# Side-chain replacements in a minibinder against a lambda phage tail tube protein domain

The starting design was a 64-residue minibinder with three helices, and the modelling could not place it on its target with any confidence. That target was the lambda phage tail tube protein N-terminal domain-containing protein. All structures and binding effects described here came from computation rather than measurement.

Starting design: SPYDNFTEEEIEELYQEAKELFLEEIGASEEDFEELIDIFGPSANSLIFLLSVFKQWIEEEKNQ

Target: MSKSRSVGTVLNINSKKVGALKSIGGLELSADTVDVSDLGNSTGYREFLQGFKDAGEIALSGFYDGEDEGQAEVYTLLESGEIVACSIVFPAAIGKTWSFKAVVTKFATSADLDDAITFEASLKVSGKPTLAATESNPSQNTGG

Here is the predicted structure of the unmutated complex.
Amino acid sequence: MSKSRSVGTVLNINSKKVGALKSIGGLELSADTVDVSDLGNSTGYREFLQGFKDAGEIALSGFYDGEDEGQAEVYTLLESGEIVACSIVFPAAIGKTWSFKAVVTKFATSADLDDAITFEASLKVSGKPTLAATESNPSQNTGG
Amino acid sequence: SPYDNFTEEEIEELYQEAKELFLEEIGASEEDFEELIDIFGPSANSLIFLLSVFKQWIEEEKNQ
Repeated sequence: MSKSRSVGTVLNINSKKVGALKSIGGLELSADTVDVSDLGNSTGYREFLQGFKDAGEIALSGFYDGEDEGQAEVYTLLESGEIVACSIVFPAAIGKTWSFKAVVTKFATSADLDDAITFEASLKVSGKPTLAATESNPSQNTGG
Repeated sequence: SPYDNFTEEEIEELYQEAKELFLEEIGASEEDFEELIDIFGPSANSLIFLLSVFKQWIEEEKNQ
């Protein structure tokens, strides 16, 4: 495994970054919208994307950090049951952010055999996600 | 799970298609692709999700 490997993808929940995240997964999509022979066909991808809006869970895992504001927020939201704004910010070269609303349905920690404490969490997506260009601070006109 | 029915060959085809779209159509780096595979995993579910994101991006560029 490369020593220089880094995670450029960021998950935010209620405007807080979830730190020490190692995996985002667990998305379920209708198998009827996927045909390997159609993946190179833009029409097939459009049908696939429409099926996606019914798949509602995202699984998170990583290393537990009791000082991380994002992990603390996940626990708080598990207790409250509130639907909150979330986003996945893809690496800068992609320049896209996947935005959605979700409720936290799970937060758990467990000891690892190598002494690291891990966490797992689940988000239930509510409503339709959107994909848009990653928002940054508007460029200021410094010449003015 | 419907995604448990994908063969190794089918998963490899998903991987290569996702990689091709990312590198050639989107024009991003192999290092960034490997990072996405690291965090989302190389499973059929993850590759299908990534394909959906990449295709949506490409579709938006076509509609400029």

1. Of the starting design and its W57→K variant, the better predicted binder was the variant, by a wide margin. The binder now took a definite position, with K57 on helix 3 lying against target I94 and hydrogen bonding to its backbone. Lysine probably suited this spot because its slender chain can follow a hydrophobic side chain while its amine reaches a backbone carbonyl. The replacement was carried forward.

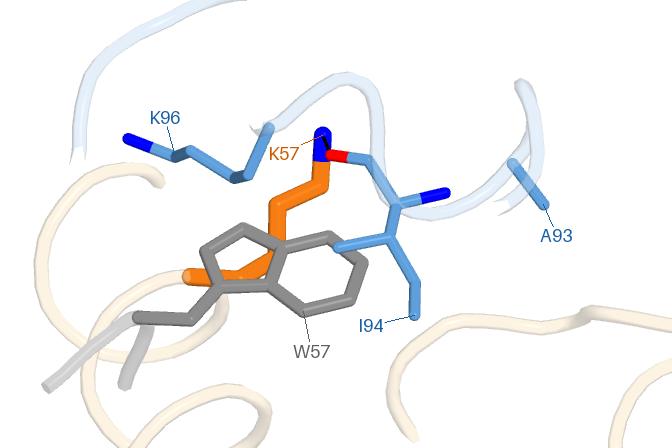
W57→K beside target A93, I94 and K96, with the old side chain in gray, the new one in orange and target residues in blue. The close-ups each come from a single predicted structure, whose polar contacts are dashed; only those that persist from model to model count as bonds in the text.

2. Grafting K57→F onto the best design so far greatly loosened its predicted grip. Without the lysine and its bond to the backbone of target I94, the binder again could not be placed reliably. Both tryptophan and phenylalanine had left it unsettled, suggesting that a bulky ring was a poor match here. K57 stayed.

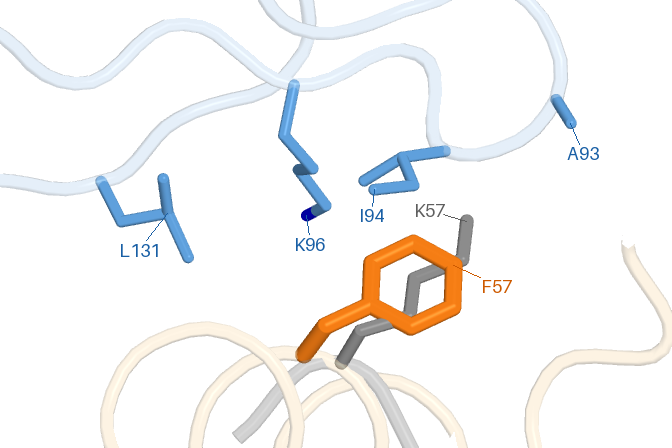
K57→F with target A93, I94, K96 and L131.

3. For I39→M, predicted binding improved relative to the best design so far. On helix 2, I39 had rested against target strand residues K22 and I24. Methionine kept those contacts and the main-chain hydrogen bond to I24, and also reached target T9, L21 and S23, so its longer, flexible chain probably covered the strand better. The binder shifted, and its F49 met target L29 as its Y3 left that residue. M39 was kept.

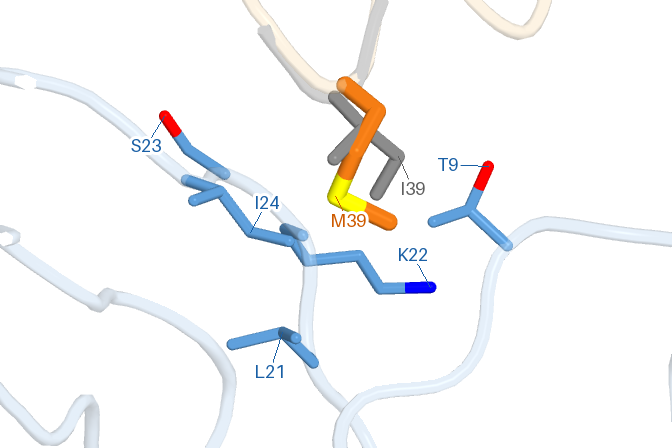
I39→M with target T9, L21, K22, S23 and I24.

4. The binder was modified through Q56→E, and its computed affinity held about steady. Both side chains lay against target L131 from helix 3, and glutamate added a salt bridge to target R46. The binder moved, picking up contacts with target Y45, A93 and K96 while its F49 parted from target L29. The new charge pair brought no clear net benefit, and Q56 stayed.

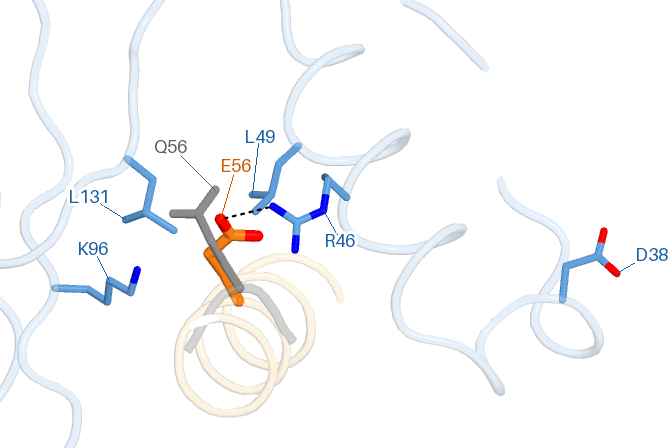
Q56→E with target D38, R46, L49, K96 and L131.

5. F22→L was predicted to stabilize the complex. Old and new side chains both met target I94 from helix 1. The visible gain lay elsewhere, as binder E35 came against target G8 and hydrogen bonded to T9, including its backbone. The smaller leucine may have let the neighboring helix settle closer to the target. L22 was carried forward.

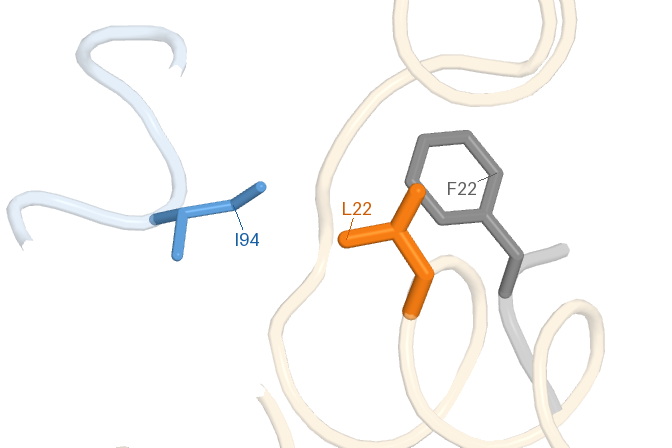
F22→L beside target I94.

6. Between the best design so far and the F6→R variant, neither was clearly the better predicted binder. F6, in the binder's N-terminal loop, had made no lasting target contact, and arginine only grazed target V34 and V36. Helix 3 gained contacts with target Y45 and F48, while binder Q56 stopped resting against target K96. The replacement was not kept.

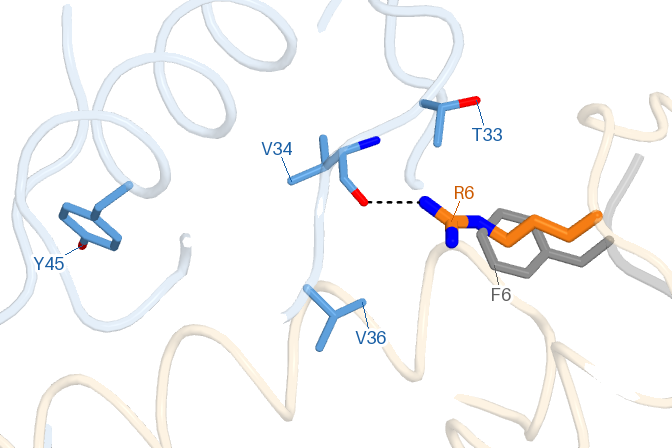
F6→R with target T33, V34, V36 and Y45.

7. Introducing Y3→V into the best design so far left its modelled grip essentially unchanged. This loop tyrosine had leaned on target V34, whereas valine just brushed target L29, and binder Q56 again lost its packing against target K96. The ring appeared to contribute little, but removing it gave no advantage, and the design was set aside.

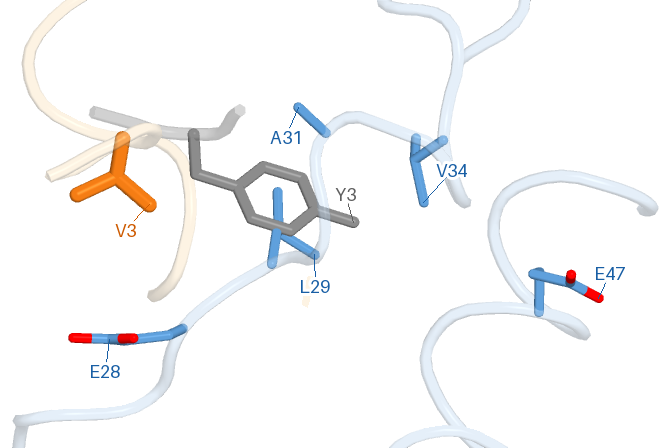
Y3→V with target E28, L29, A31, V34 and E47.

8. With Y3→V/Q56→E, predicted binding improved over the best design so far. Position 3 gave up target V34 for light contact with L29 and V36. Position 56 traded its hydrogen bond and packing with target K96 for a salt bridge to R46 and contacts with Y45 and L49, keeping L131. Binder P2 also settled onto target L29 and S30, and binder N45 onto target E28. Neither replacement had helped alone, so they may have cooperated, although Q56→E had been tried before L22 was present. Both were carried forward.

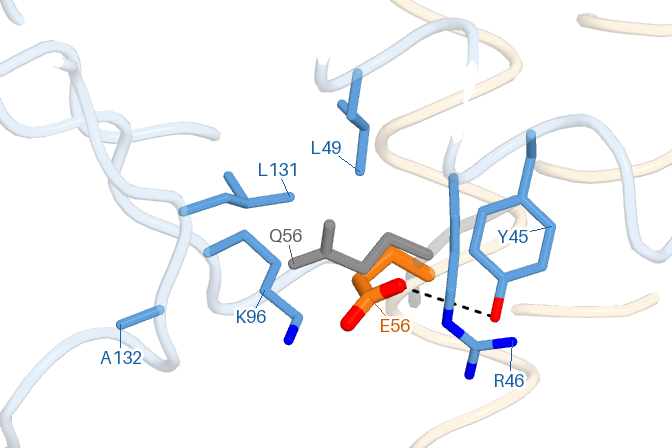
Q56→E with target Y45, R46, L49, K96, L131 and A132.

9. When the binder was altered by F49→Y, its predicted affinity fell sharply. F49, on helix 3, had sat among target L27, F52, F90 and W98. Tyrosine kept these neighbors and added a hydrogen bond to W98, but binder P2 came away from target L29, S30 and A31. Burying a hydroxyl in so hydrophobic a pocket probably cost more than the bond repaid. F49 stayed.

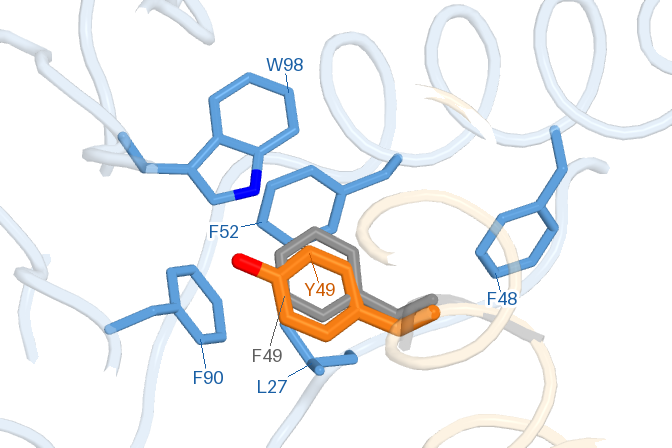
F49→Y with target L27, F48, F52, F90 and W98.

10. L50→W strongly destabilized the modelled complex. The helix 3 leucine had only skimmed target F90, while tryptophan pressed against F90 and I94. The binder shifted, bringing its V3 and F6 to target F48 and its L36 to target I94, but pulling its P2 off target L29, S30 and A31. The large ring seemed to wedge the binder into a poorer position despite the added contacts. L50 was retained.

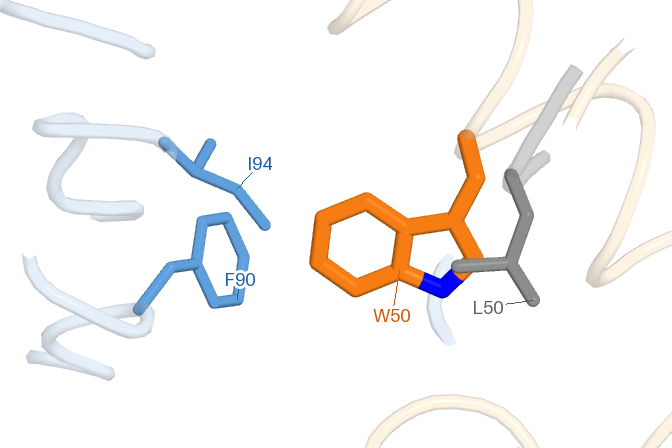
L50→W beside target F90 and I94.

11. Of the best design so far and its V3→L variant, neither was predicted to bind appreciably better. Valine's glancing contacts with target L29 and V36 gave way to firmer packing against L29, while neighboring binder P2 lost target L29 and S30. The two loop residues may simply have competed for the same surface. V3 stayed.

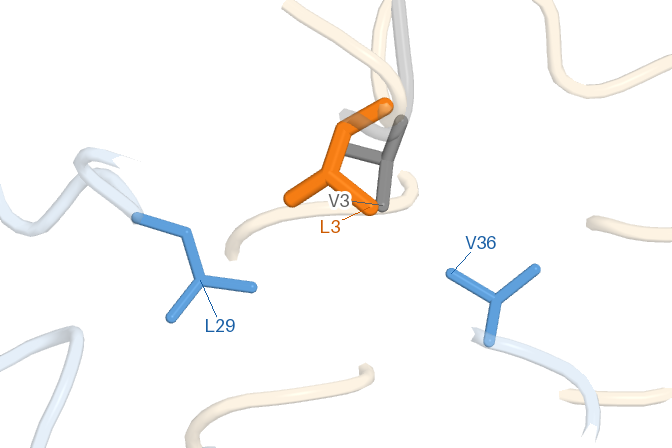
V3→L beside target L29 and V36.

12. Grafting F49→W onto the best design so far loosened its computed grip. Tryptophan still met target L27, F90 and W98, but exchanged F52 for L29. Binder N45 moved its hydrogen bond from the backbone of target L29 to that of L27, and binder P2 lost target L29 and S30. A new salt bridge from binder E31 to target R5 did not compensate. The larger ring probably fitted the pocket less well, and F49 was retained.

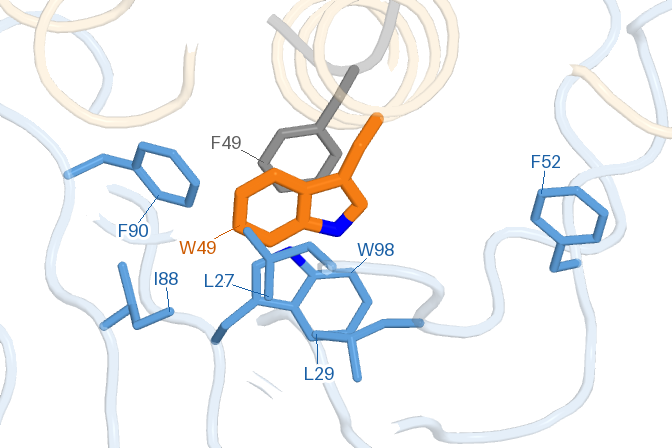
F49→W with target L27, L29, F52, I88, F90 and W98.

13. For P2→S/I26→F, predicted binding deteriorated relative to the best design so far. Proline had covered target L29, S30, A31 and V36, whereas serine found no stable partner. On helix 1, I26 had lightly touched target A93 and I94, and phenylalanine sat more firmly on A93 alone. Binder F6 also lost target L39. Losing the proline's packing was a plausible cause, but neither replacement was tested separately. Both were dropped.

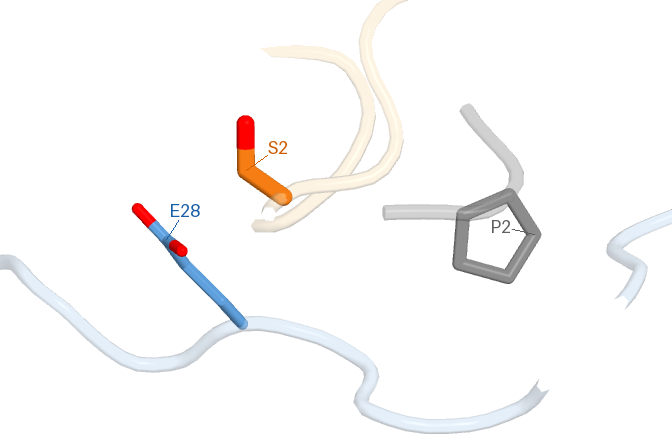
P2→S near target E28, with the old binder superimposed on the new pose.

14. The binder was modified through F49→V/E56→Y, and its expected affinity fell steeply. Valine kept target L27 and W98 but no longer reached F52 or F90. Y56 stayed against target L131 and hydrogen bonded to its backbone, giving up target Y45, L49 and the R46 salt bridge. The binder moved, and its P2 left target L29, S30 and A31. An underfilled pocket may have been responsible, though this design could not separate the two effects. Neither replacement was kept.

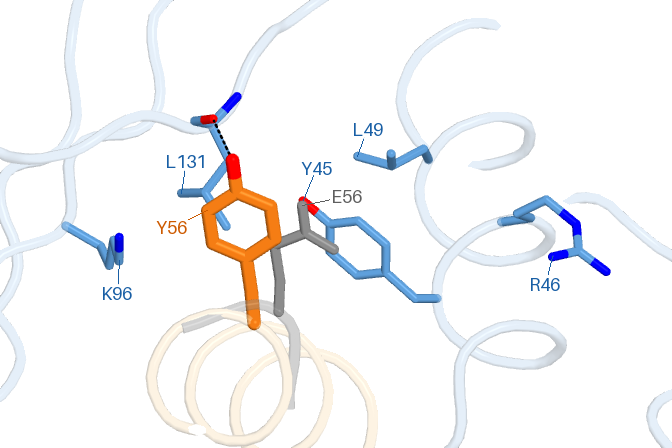
E56→Y with target Y45, R46, L49, K96 and L131.

15. E56→A left the predicted stability of the complex about the same. Alanine kept contact with target Y45 but lost L49, L131 and the R46 salt bridge, and binder K57 lost its hydrogen bond to the backbone of target I94. Neither polar interaction therefore seemed essential in this design, and lysine's earlier benefit may have owed as much to its shape as to that bond. E56 stayed.

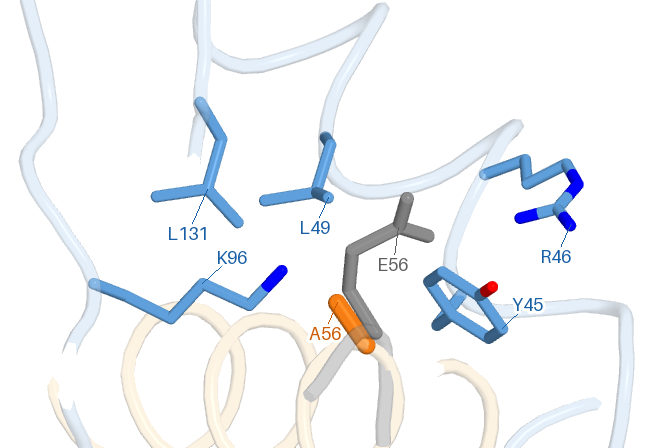
E56→A with target Y45, R46, L49, K96 and L131.

16. Between the best design so far and the D32→L variant, the predictions favored neither. On helix 2, aspartate had made faint contact with target P91 and A93. Leucine lay against P91 and I94, while binder E56 lost target L49. The contacts did not explain why the added hydrophobic packing brought no gain. D32 was retained.

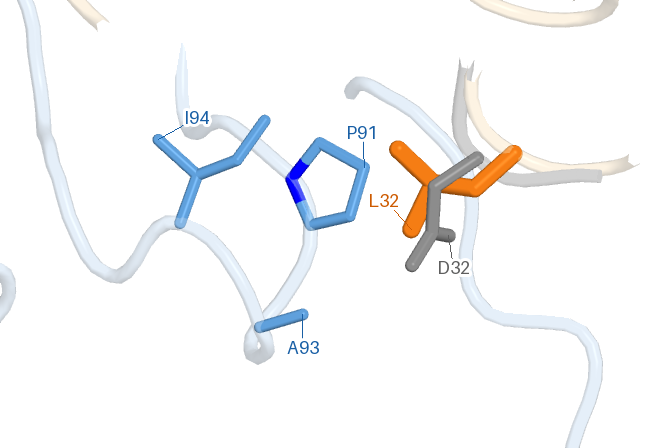
D32→L with target P91, A93 and I94.

17. Placing E60→S in the best design so far left its predicted grip much as it was. On helix 3, glutamate's salt bridge to target K96 became a hydrogen bond from serine, suggesting that a charge was not required there. E60 stayed.

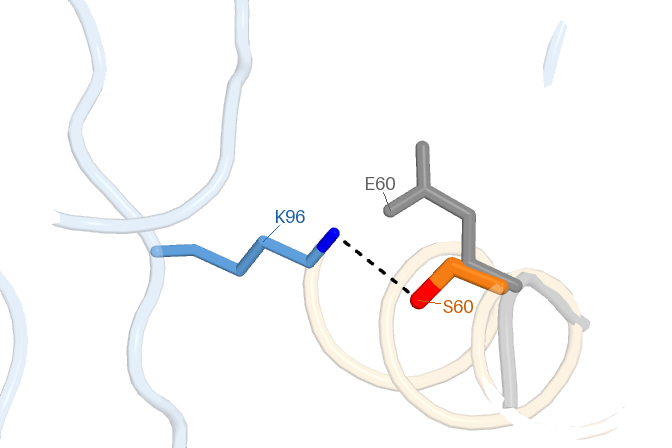
E60→S beside target K96.

The best design overall was design 8, which carried Y3→V/F22→L/I39→M/Q56→E/W57→K. It was predicted to bind far better than the starting design, and its interface was modelled with confidence.

Final design: SPVDNFTEEEIEELYQEAKELLLEEIGASEEDFEELIDMFGPSANSLIFLLSVFKEKIEEEKNQ

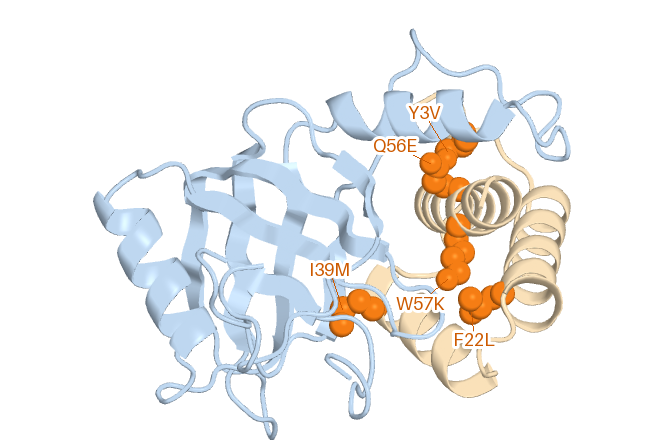
The whole final complex, with the target in pale blue, the binder in pale orange and side chains that differ from the start as orange spheres.

For this target, the predictions favored a closely fitted hydrophobic center. Binder F49 occupied the pocket formed by target L27, F52, F90 and W98, with binder L36, F40, I48 and V53, none of them varied, covering the surrounding surface. Phenylalanine was the best residue tried at position 49, and leucine was much preferred to tryptophan at position 50.

Around that center, they favored a flexible methionine at binder position 39 along the target's K22–I24 strand. Beside target I94, they preferred leucine at 22 and especially lysine at 57 over aromatic rings. Valine at 3 and glutamate at 56 helped as a pair, in a design where binder P2 lay across target L29–A31, although leucine at 3 or alanine at 56 then served about as well. Binder positions 6, 32 and 60 tolerated the replacements tried.

The predictions argued against a hydroxyl or a larger ring at binder position 49, a bulky ring at 50 and an aromatic residue at 57. Shrinking F49 or removing P2 also looked risky, on evidence from paired replacements only. An extra hydrogen bond or salt bridge did not by itself signal stronger predicted binding.